# Nanobody variants against a Natrialbaceae stress response protein

The target is a stress response protein from Natrialbaceae, a family of salt-loving archaea.

Target sequence: MPVVAAVDQSDRAVTVVTQAAELADRYDVKLHVVHVGDPTIDFTDVSADALRSQHEEAVPEIVENVQQAASEVATSTANQVDDLEEYEAVGLIGEPSEVIRAYASEHDADYIVVSGRKRRALGQALFGSVSQSLLLNADCPVVSVPHDATDS

Its binding site is built mainly from helices and a strand, with hydrophobic side chains lying among glutamates. The binder is a 121-residue nanobody (VHH).

Starting sequence: EVQLVESGGGLVQPGRSLTLSCAASGFSIILALMTWYRQAPGKQRELVAFILGGITNYADSVKGRFTISRDNAKNSIYLQMNSLRPEDTALYYCAAVNFVLGPKVPPPQYWGQGTQVTVSS

Predicted structure:
Amino acid sequence: MPVVAAVDQSDRAVTVVTQAAELADRYDVKLHVVHVGDPTIDFTDVSADALRSQHEEAVPEIVENVQQAASEVATSTANQVDDLEEYEAVGLIGEPSEVIRAYASEHDADYIVVSGRKRRALGQALFGSVSQSLLLNADCPVVSVPHDATDS
Amino acid sequence: EVQLVESGGGLVQPGRSLTLSCAASGFSIILALMTWYRQAPGKQRELVAFILGGITNYADSVKGRFTISRDNAKNSIYLQMNSLRPEDTALYYCAAVNFVLGPKVPPPQYWGQGTQVTVSS
């Protein structure tokens, strides 16, 4: 029943993993660091001949490259967190809020940890579209980690 | 129990359209690599189209005529086949790789029984 840290490539991602790791440690559960690969990668350049002649490898190869790149973002982010020794780096493909929710549900996650940020004009937290969707729609508790809380 | 059930096949005239459906049960298609394959008599099975997340891809022979889509609420994928030709005659299979995790994507883990499409005058 892991804690799922949902990370992007922003400066906030390291803070998300740090807080998720502390939560996972306090509850004695596993940490999964999850990044969703760019859903705009265009597979239309893969020809049918390449698919058929290398079809098991061509289709998996393109998917594997996107998933591996996403997993490497998760690993790179986790490596920036001091003393983090135990975690799973996970690369997913698809619409980020949809696939993160599905992943958390499939693994019976105890928490999803996301970034929040302070909106200066309104004095309230502003969430990116992914974080907002997770806060509203996830089937498990969602923990929002504030970033840059003081910038008057 | 994982099942994939295709439907919507039939006999149609050239130039007409069909929509194939594949209903999945026992797993969520959201994380899955979902694929349509087809096999004509005496030929090897060939990939027609796949969808993973919002990403789609097509064999050259069907590009511009076929469209793969999904409906997460119905846990189903579809193949809209327009401008059908006699060479599209085949048994069409839905296939899935559940959870594309790890460095290699395995061959499809689940297959439907197929639905026959016959394009003939």

Numbering is sequential along each chain and follows no antibody scheme. At the start, the binder's CDR1 rests on target E98, V99, A102 and Y103, its CDR2 on target P39, F43, V59, V63 and I93, and its CDR3 on target P60, V63, E64 and Q67.

All structures and binding effects here are inferred by computation, and none is measured. Each design is compared with the parent, meaning the best design so far, and its edits carry forward only if it improves on that parent.

## 1. L101R

For L101R, the predicted call is no difference. In CDR3, L101 has no lasting contact, whereas arginine forms a salt bridge with target E88 and a hydrogen bond to target H107. The pose shifts, bringing binder F99 onto target Y103 and binder V100 onto target Q67. The cost of desolvating and ordering a long charged side chain may offset these additions.

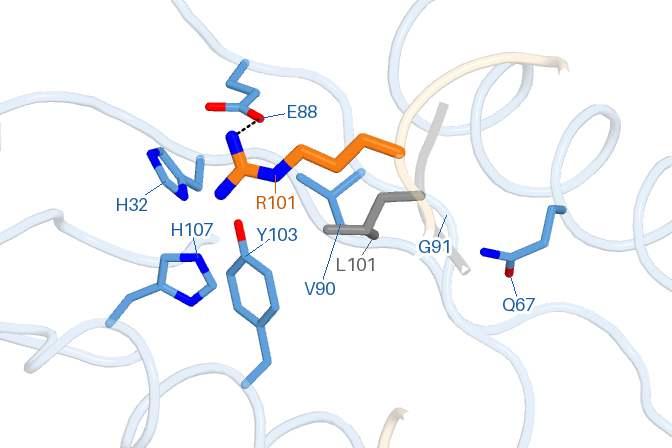
Binder edit L101R near target E88, Y103 and H107, with the old side chain gray, the new one orange and target residues blue. Only one of the repeated predictions is pictured each time, with dashes for its possible hydrogen bonds; the text follows the consensus of the predictions, so the two can differ.

## 2. L52Y

The modelled interaction of the L52Y variant keeps about the strength of the parent's. At this CDR2 position, tyrosine retains leucine's packing on target V63 and I93 and adds a hydrogen bond to target Q67. That bond may merely replace one with water.

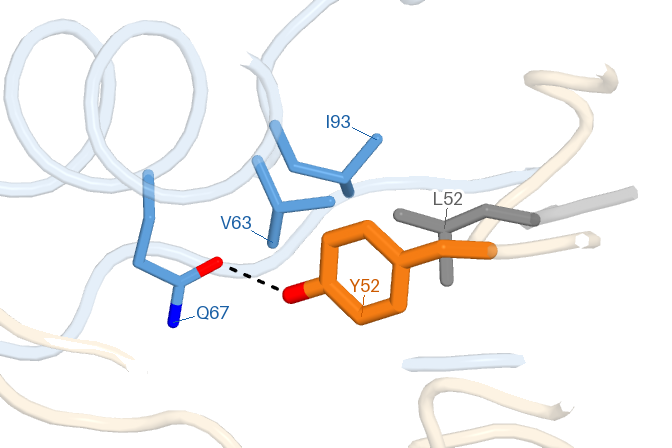
Binder edit L52Y with target V63, Q67 and I93.

## 3. L52M

Following L52M, predicted binding is essentially unaltered. Methionine covers target V63 and I93 as leucine does, suggesting that this patch accepts several hydrophobic shapes. Binder F99 and L101 also reach target L92 and V90, respectively, without evident benefit.

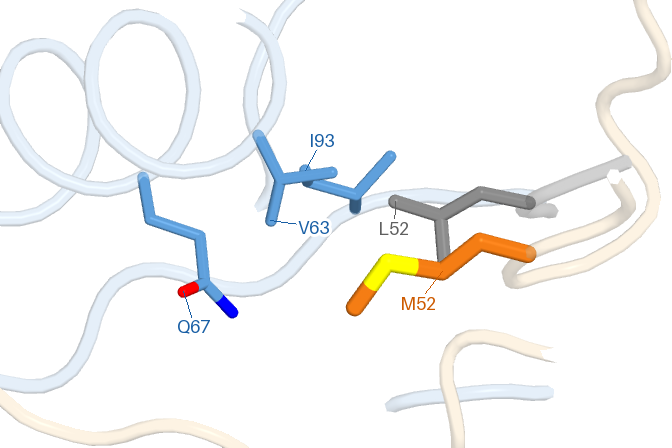
Binder edit L52M with target V63, Q67 and I93.

## 4. L101I

Set against the parent, L101I is computed to be worse. Isoleucine settles on target V90 and Y103, where leucine has no steady partner, but binder I55 loses target P39. Branching close to the backbone may constrain CDR3 in a way that costs more than the added packing returns.

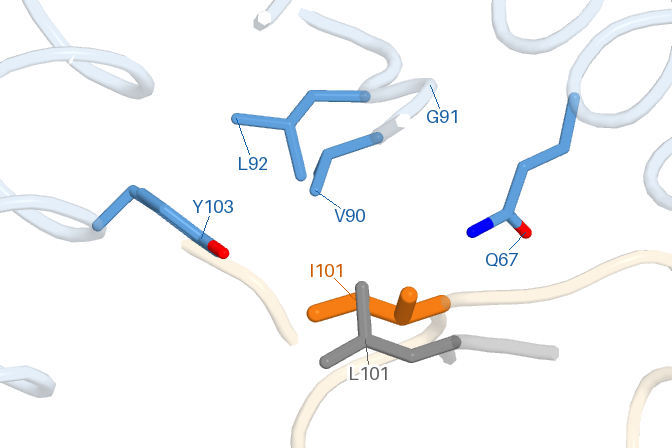
Binder edit L101I beside target V90, L92 and Y103.

## 5. L31V

As a variant of the parent, L31V is predicted to be a weaker binder. In CDR1, L31 lies against target V99, A102 and Y103, while valine meets only target G94 in a shifted pose. Binder I30 also loses target E98, V99 and A102, although binder L47 gains target E56. Leucine's extra reach probably helps seat CDR1 on its target helix.

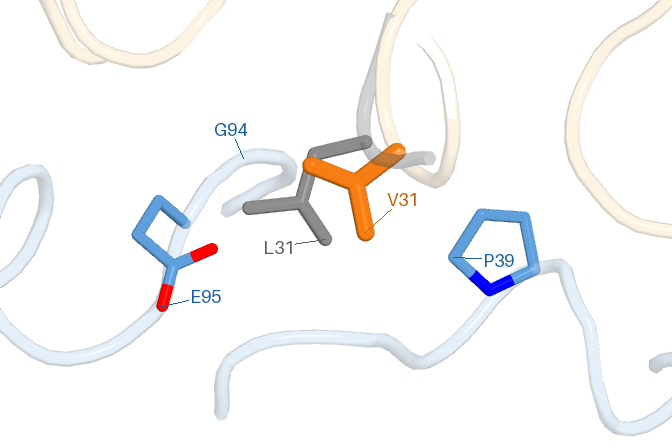
Binder edit L31V near target P39, G94 and E95, with the old binder laid onto the new pose.

## 6. F99H

Under F99H, interaction with the target is expected to be largely unaffected. F99, in CDR3, makes no persistent contact in the parent, while histidine rests against target E106 and hydrogen-bonds to it. Pairing with a well-hydrated glutamate may yield little net gain.

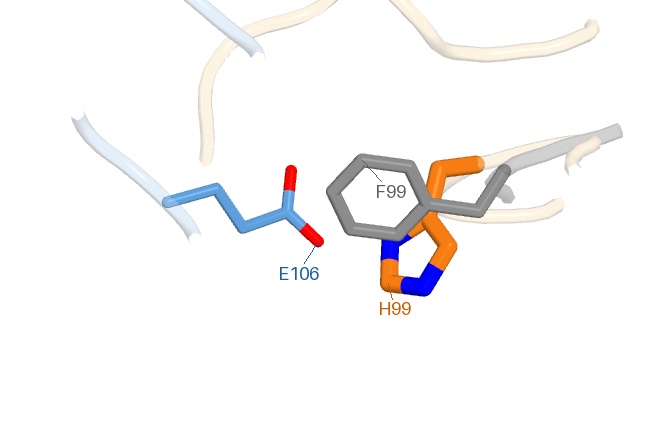
Binder edit F99H with target E106.

## 7. F99P

For F99P, the computed call is no difference. Neither residue holds a steady contact, though binder L101 now leans on target Y103. In this pose, the loop appears to tolerate proline's restricted backbone.

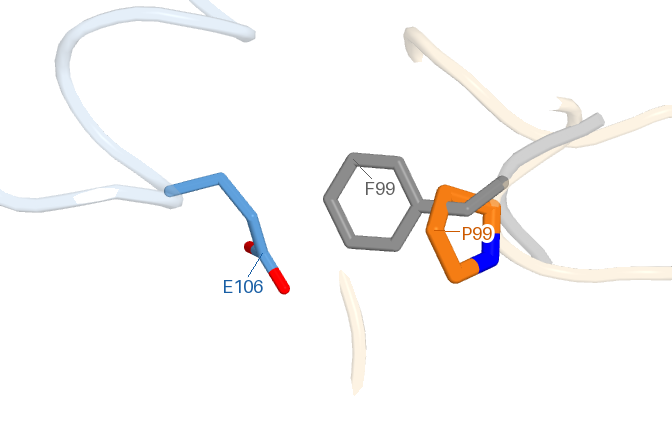
Binder edit F99P with target E106.

## 8. V105T

The modelled interaction of the V105T variant gains strength over the parent's. In CDR3, V105 packs against target P60, V63 and E64 and makes a backbone hydrogen bond to the last, whereas threonine only grazes that glutamate. The pose shifts: binder L33 meets target V63, and the binder's framework engages target E56 through Y37 packing and an R45 salt bridge. The benefit plausibly comes from this reseating, since the edited position itself loses contact. V105T is carried forward.

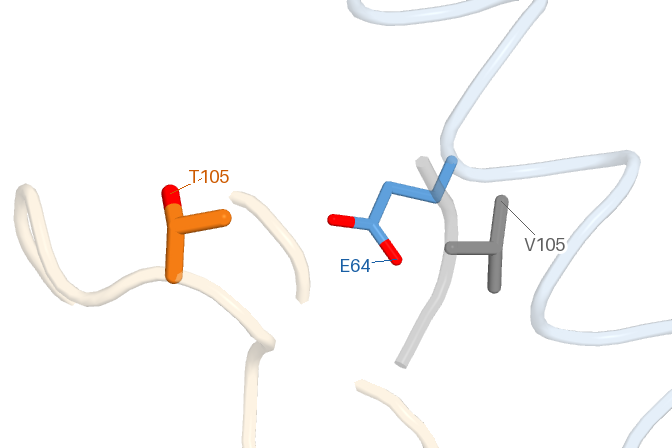
Binder edit V105T near target E64, with the old binder laid onto the new pose.

## 9. L101F

Set against the new parent, L101F is computed to be equivalent. Leucine only brushes target E106, while phenylalanine lies on target V90, Y103 and H107. Binder V100 loses target Y103, so one hydrophobic contact may simply be traded for another.

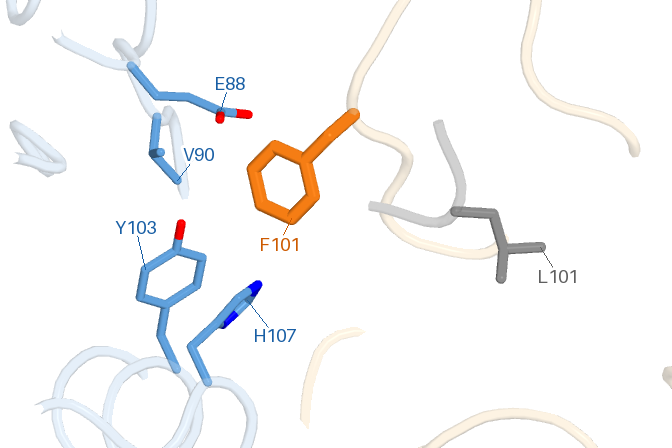
Binder edit L101F near target V90, Y103 and H107, with the old binder laid onto the new pose.

## 10. V100S

As a variant of the parent, V100S is predicted to be a stronger binder. This CDR3 position gives up packing on target Y103 for a hydrogen bond to target E106 and a backbone hydrogen bond to target H107. Binder S28 gains a backbone hydrogen bond to target E106, binder F99 reaches target I93, and binder P103 reaches target A89. A smaller side chain may let the loops settle closer to this polar end of the helix. V100S is carried forward.

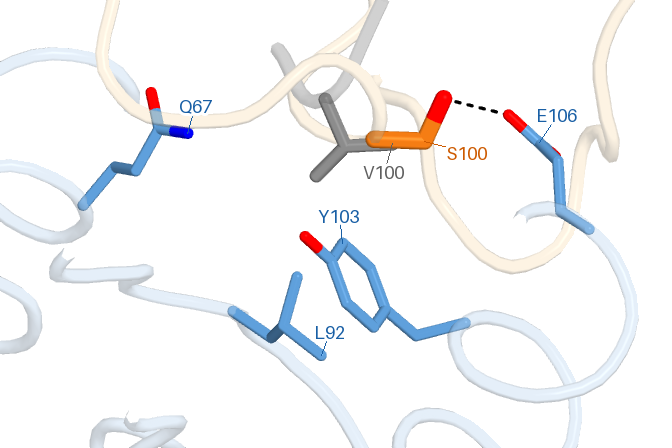
Binder edit V100S with target L92, Y103 and E106.

## 11. L31D

Following L31D, predicted binding is greatly reduced. Leucine sits among target L92, V99, A102 and Y103, whereas aspartate ends up just skimming target T40 in a different pose. Burying a charge in that hydrophobic patch, close to glutamates, is probably too costly.

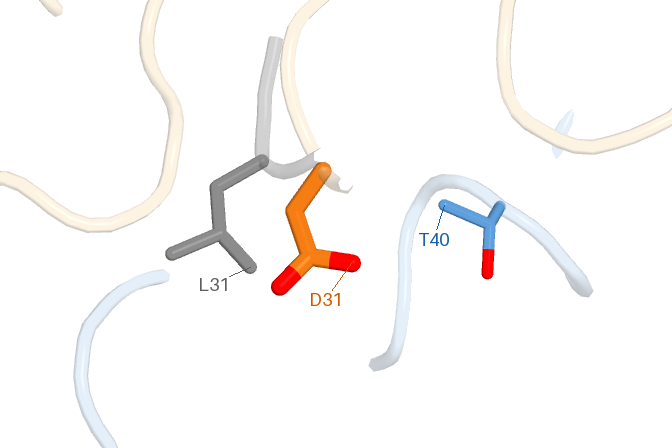
Binder edit L31D near target T40, with the old binder laid onto the new pose.

## 12. S28T

Under S28T, interaction with the target is expected to stay about the same. Both residues at this CDR1 position hydrogen-bond to target E106 through the backbone, which likely explains why an extra methyl group matters little.

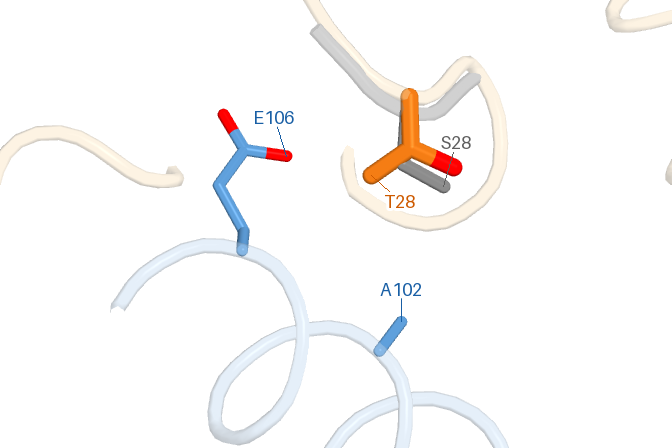
Binder edit S28T with target A102 and E106.

## 13. L33Q and S100K

For L33Q with S100K, the predicted call is far worse. In CDR1, L33 covers target V59, P60 and V63, while glutamine scarcely reaches the two valines. Lysine gives up serine's hydrogen bonds to target E106 and H107 for glancing contact with target Q67 and Y103. The pose shifts, and binder S28, F99 and P103 lose the contacts gained in design 10. Polarity on a hydrophobic patch and bulk at binder position 100 could both hurt, but their effects cannot be separated here.

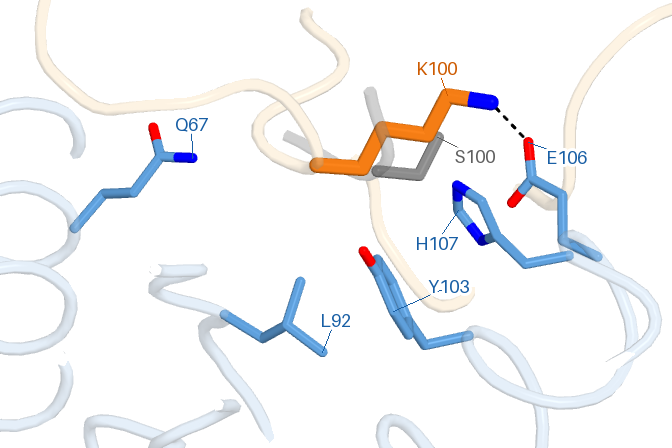
Binder edit S100K with target Q67, Y103, E106 and H107.

## 14. P107L

The modelled interaction of the P107L variant gains strength over the parent's. In CDR3, P107 rests on target E64. Leucine keeps that contact, adds a backbone hydrogen bond to the same residue and extends to target Q67. Replacing proline frees a backbone NH and loosens the chain, which may permit the bond. Elsewhere, binder L31 gains target E106, while binder L52 loses target V63 and binder F99 loses target Q67. P107L is carried forward.

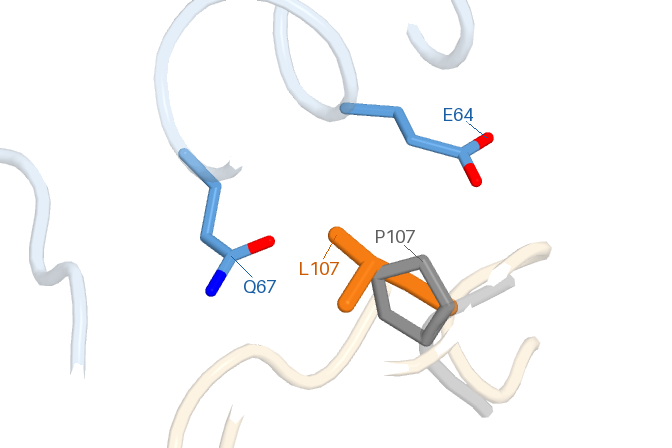
Binder edit P107L with target E64 and Q67.

## 15. S100L

Following S100L, predicted binding is reduced. Leucine exchanges serine's hydrogen bonds to target E106 and H107 for packing on target L92 and Y103. Binder F99 loses target L92, and binder S28 and L31 lose target E106. Binder L52 and F99 gain target V63, and binder D60 forms a salt bridge with target R52, apparently without making up the loss. The larger side chain may displace its neighbours.

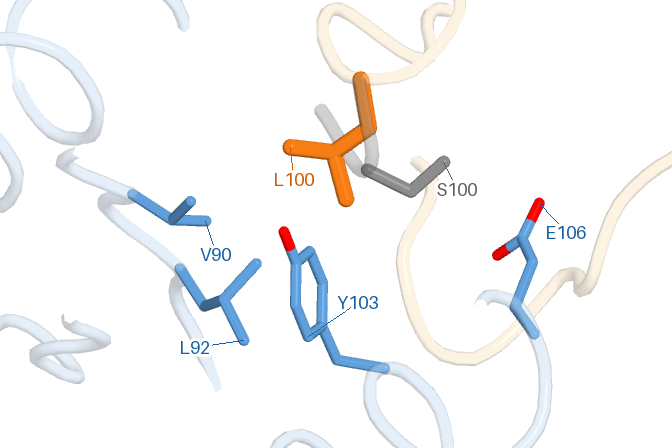
Binder edit S100L with target L92, Y103 and E106.

## 16. L52I and S100G

Set against the parent, L52I with S100G is computed to be better. Isoleucine keeps leucine's contacts with target F43 and I93 and adds target V63. Glycine lacks serine's hydrogen bonds and only brushes target Y103 and H107. Binder N57 gains a hydrogen bond to the backbone of target F43, binder W111 meets target E56, and binder L107 moves from target Q67 to V63, while binder S28 loses its bond to target E106. Better CDR2 packing, a less crowded CDR3 or both may be responsible, as neither edit is tested alone. Both are carried forward.

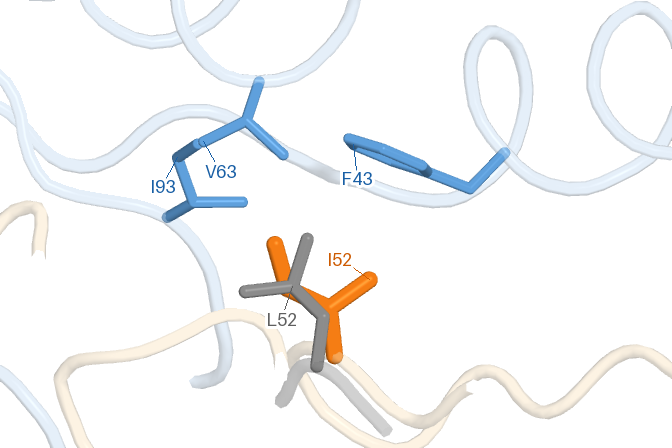
Binder edit L52I with target F43, V63 and I93.

## 17. G100L

As a variant of the parent, G100L is predicted to be a much weaker binder. Leucine presses on target E106, where glycine makes only faint contact with target Y103 and H107. Binder F99 trades target L92 for V63, binder L107 loses target V63, and binder I55 loses target T40. As in design 15, bulk here seems to disturb packing elsewhere, so glycine stays.

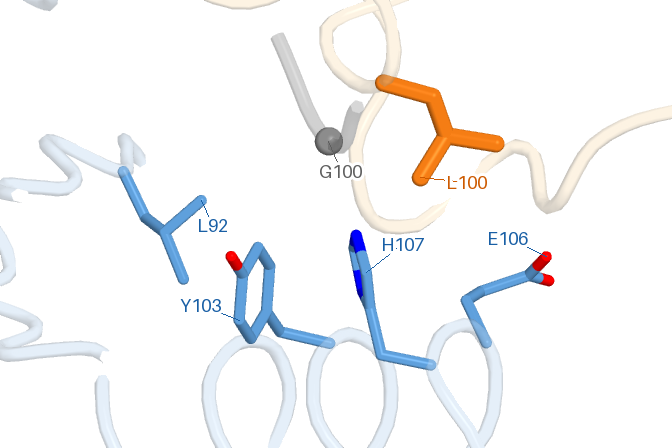
Binder edit G100L with target L92, Y103, E106 and H107.

## What the target wants from a binder

Design 16 is the best overall and is predicted to bind far better than the start, with a confidently modelled interface. Its net edits are L52I, V100G, V105T and P107L.

Final sequence: EVQLVESGGGLVQPGRSLTLSCAASGFSIILALMTWYRQAPGKQRELVAFIIGGITNYADSVKGRFTISRDNAKNSIYLQMNSLRPEDTALYYCAAVNFGLGPKTPLPQYWGQGTQVTVSS

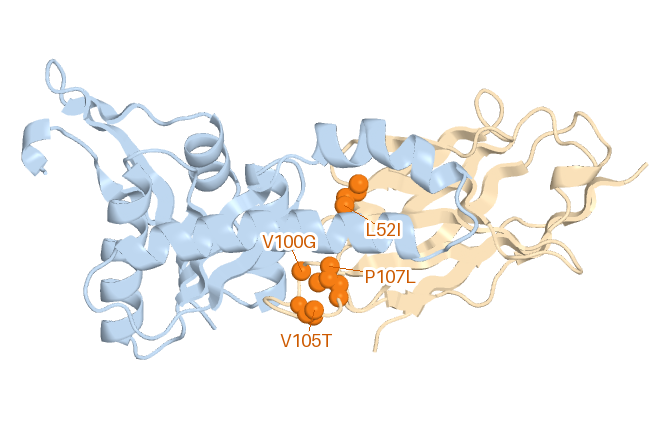
The final complex, with the target pale blue, the binder pale orange and side chains that differ from the start as orange spheres.

The predictions favor a broad hydrophobic core. Binder I30 and L31 hold the helix around target V99 and A102, while binder L33 and V97 cover the area around target P60. Binder L47, F50, I52 and I55 span target F43, L51, V63 and their neighbours, and binder F99 lies on target L92 and I93. Binder position 52 accepts several largely hydrophobic side chains.

Around that core, the favored design has polar partners for the glutamates: binder R70 and N72 for target E98, binder Y37 and R45 for target E56, and the backbone of binder L107 for target E64. In the binder's CDR3, the predictions prefer a small residue at 100, threonine over valine at 105 and leucine over proline at 107.

They disfavor a shorter or acidic residue at binder position 31, bulk at 100, isoleucine at 101 and possibly polarity at 33. Extra contacts from edits at binder positions 99 and 101 bring no predicted gain, so an edit is best judged by its effect on the whole interface.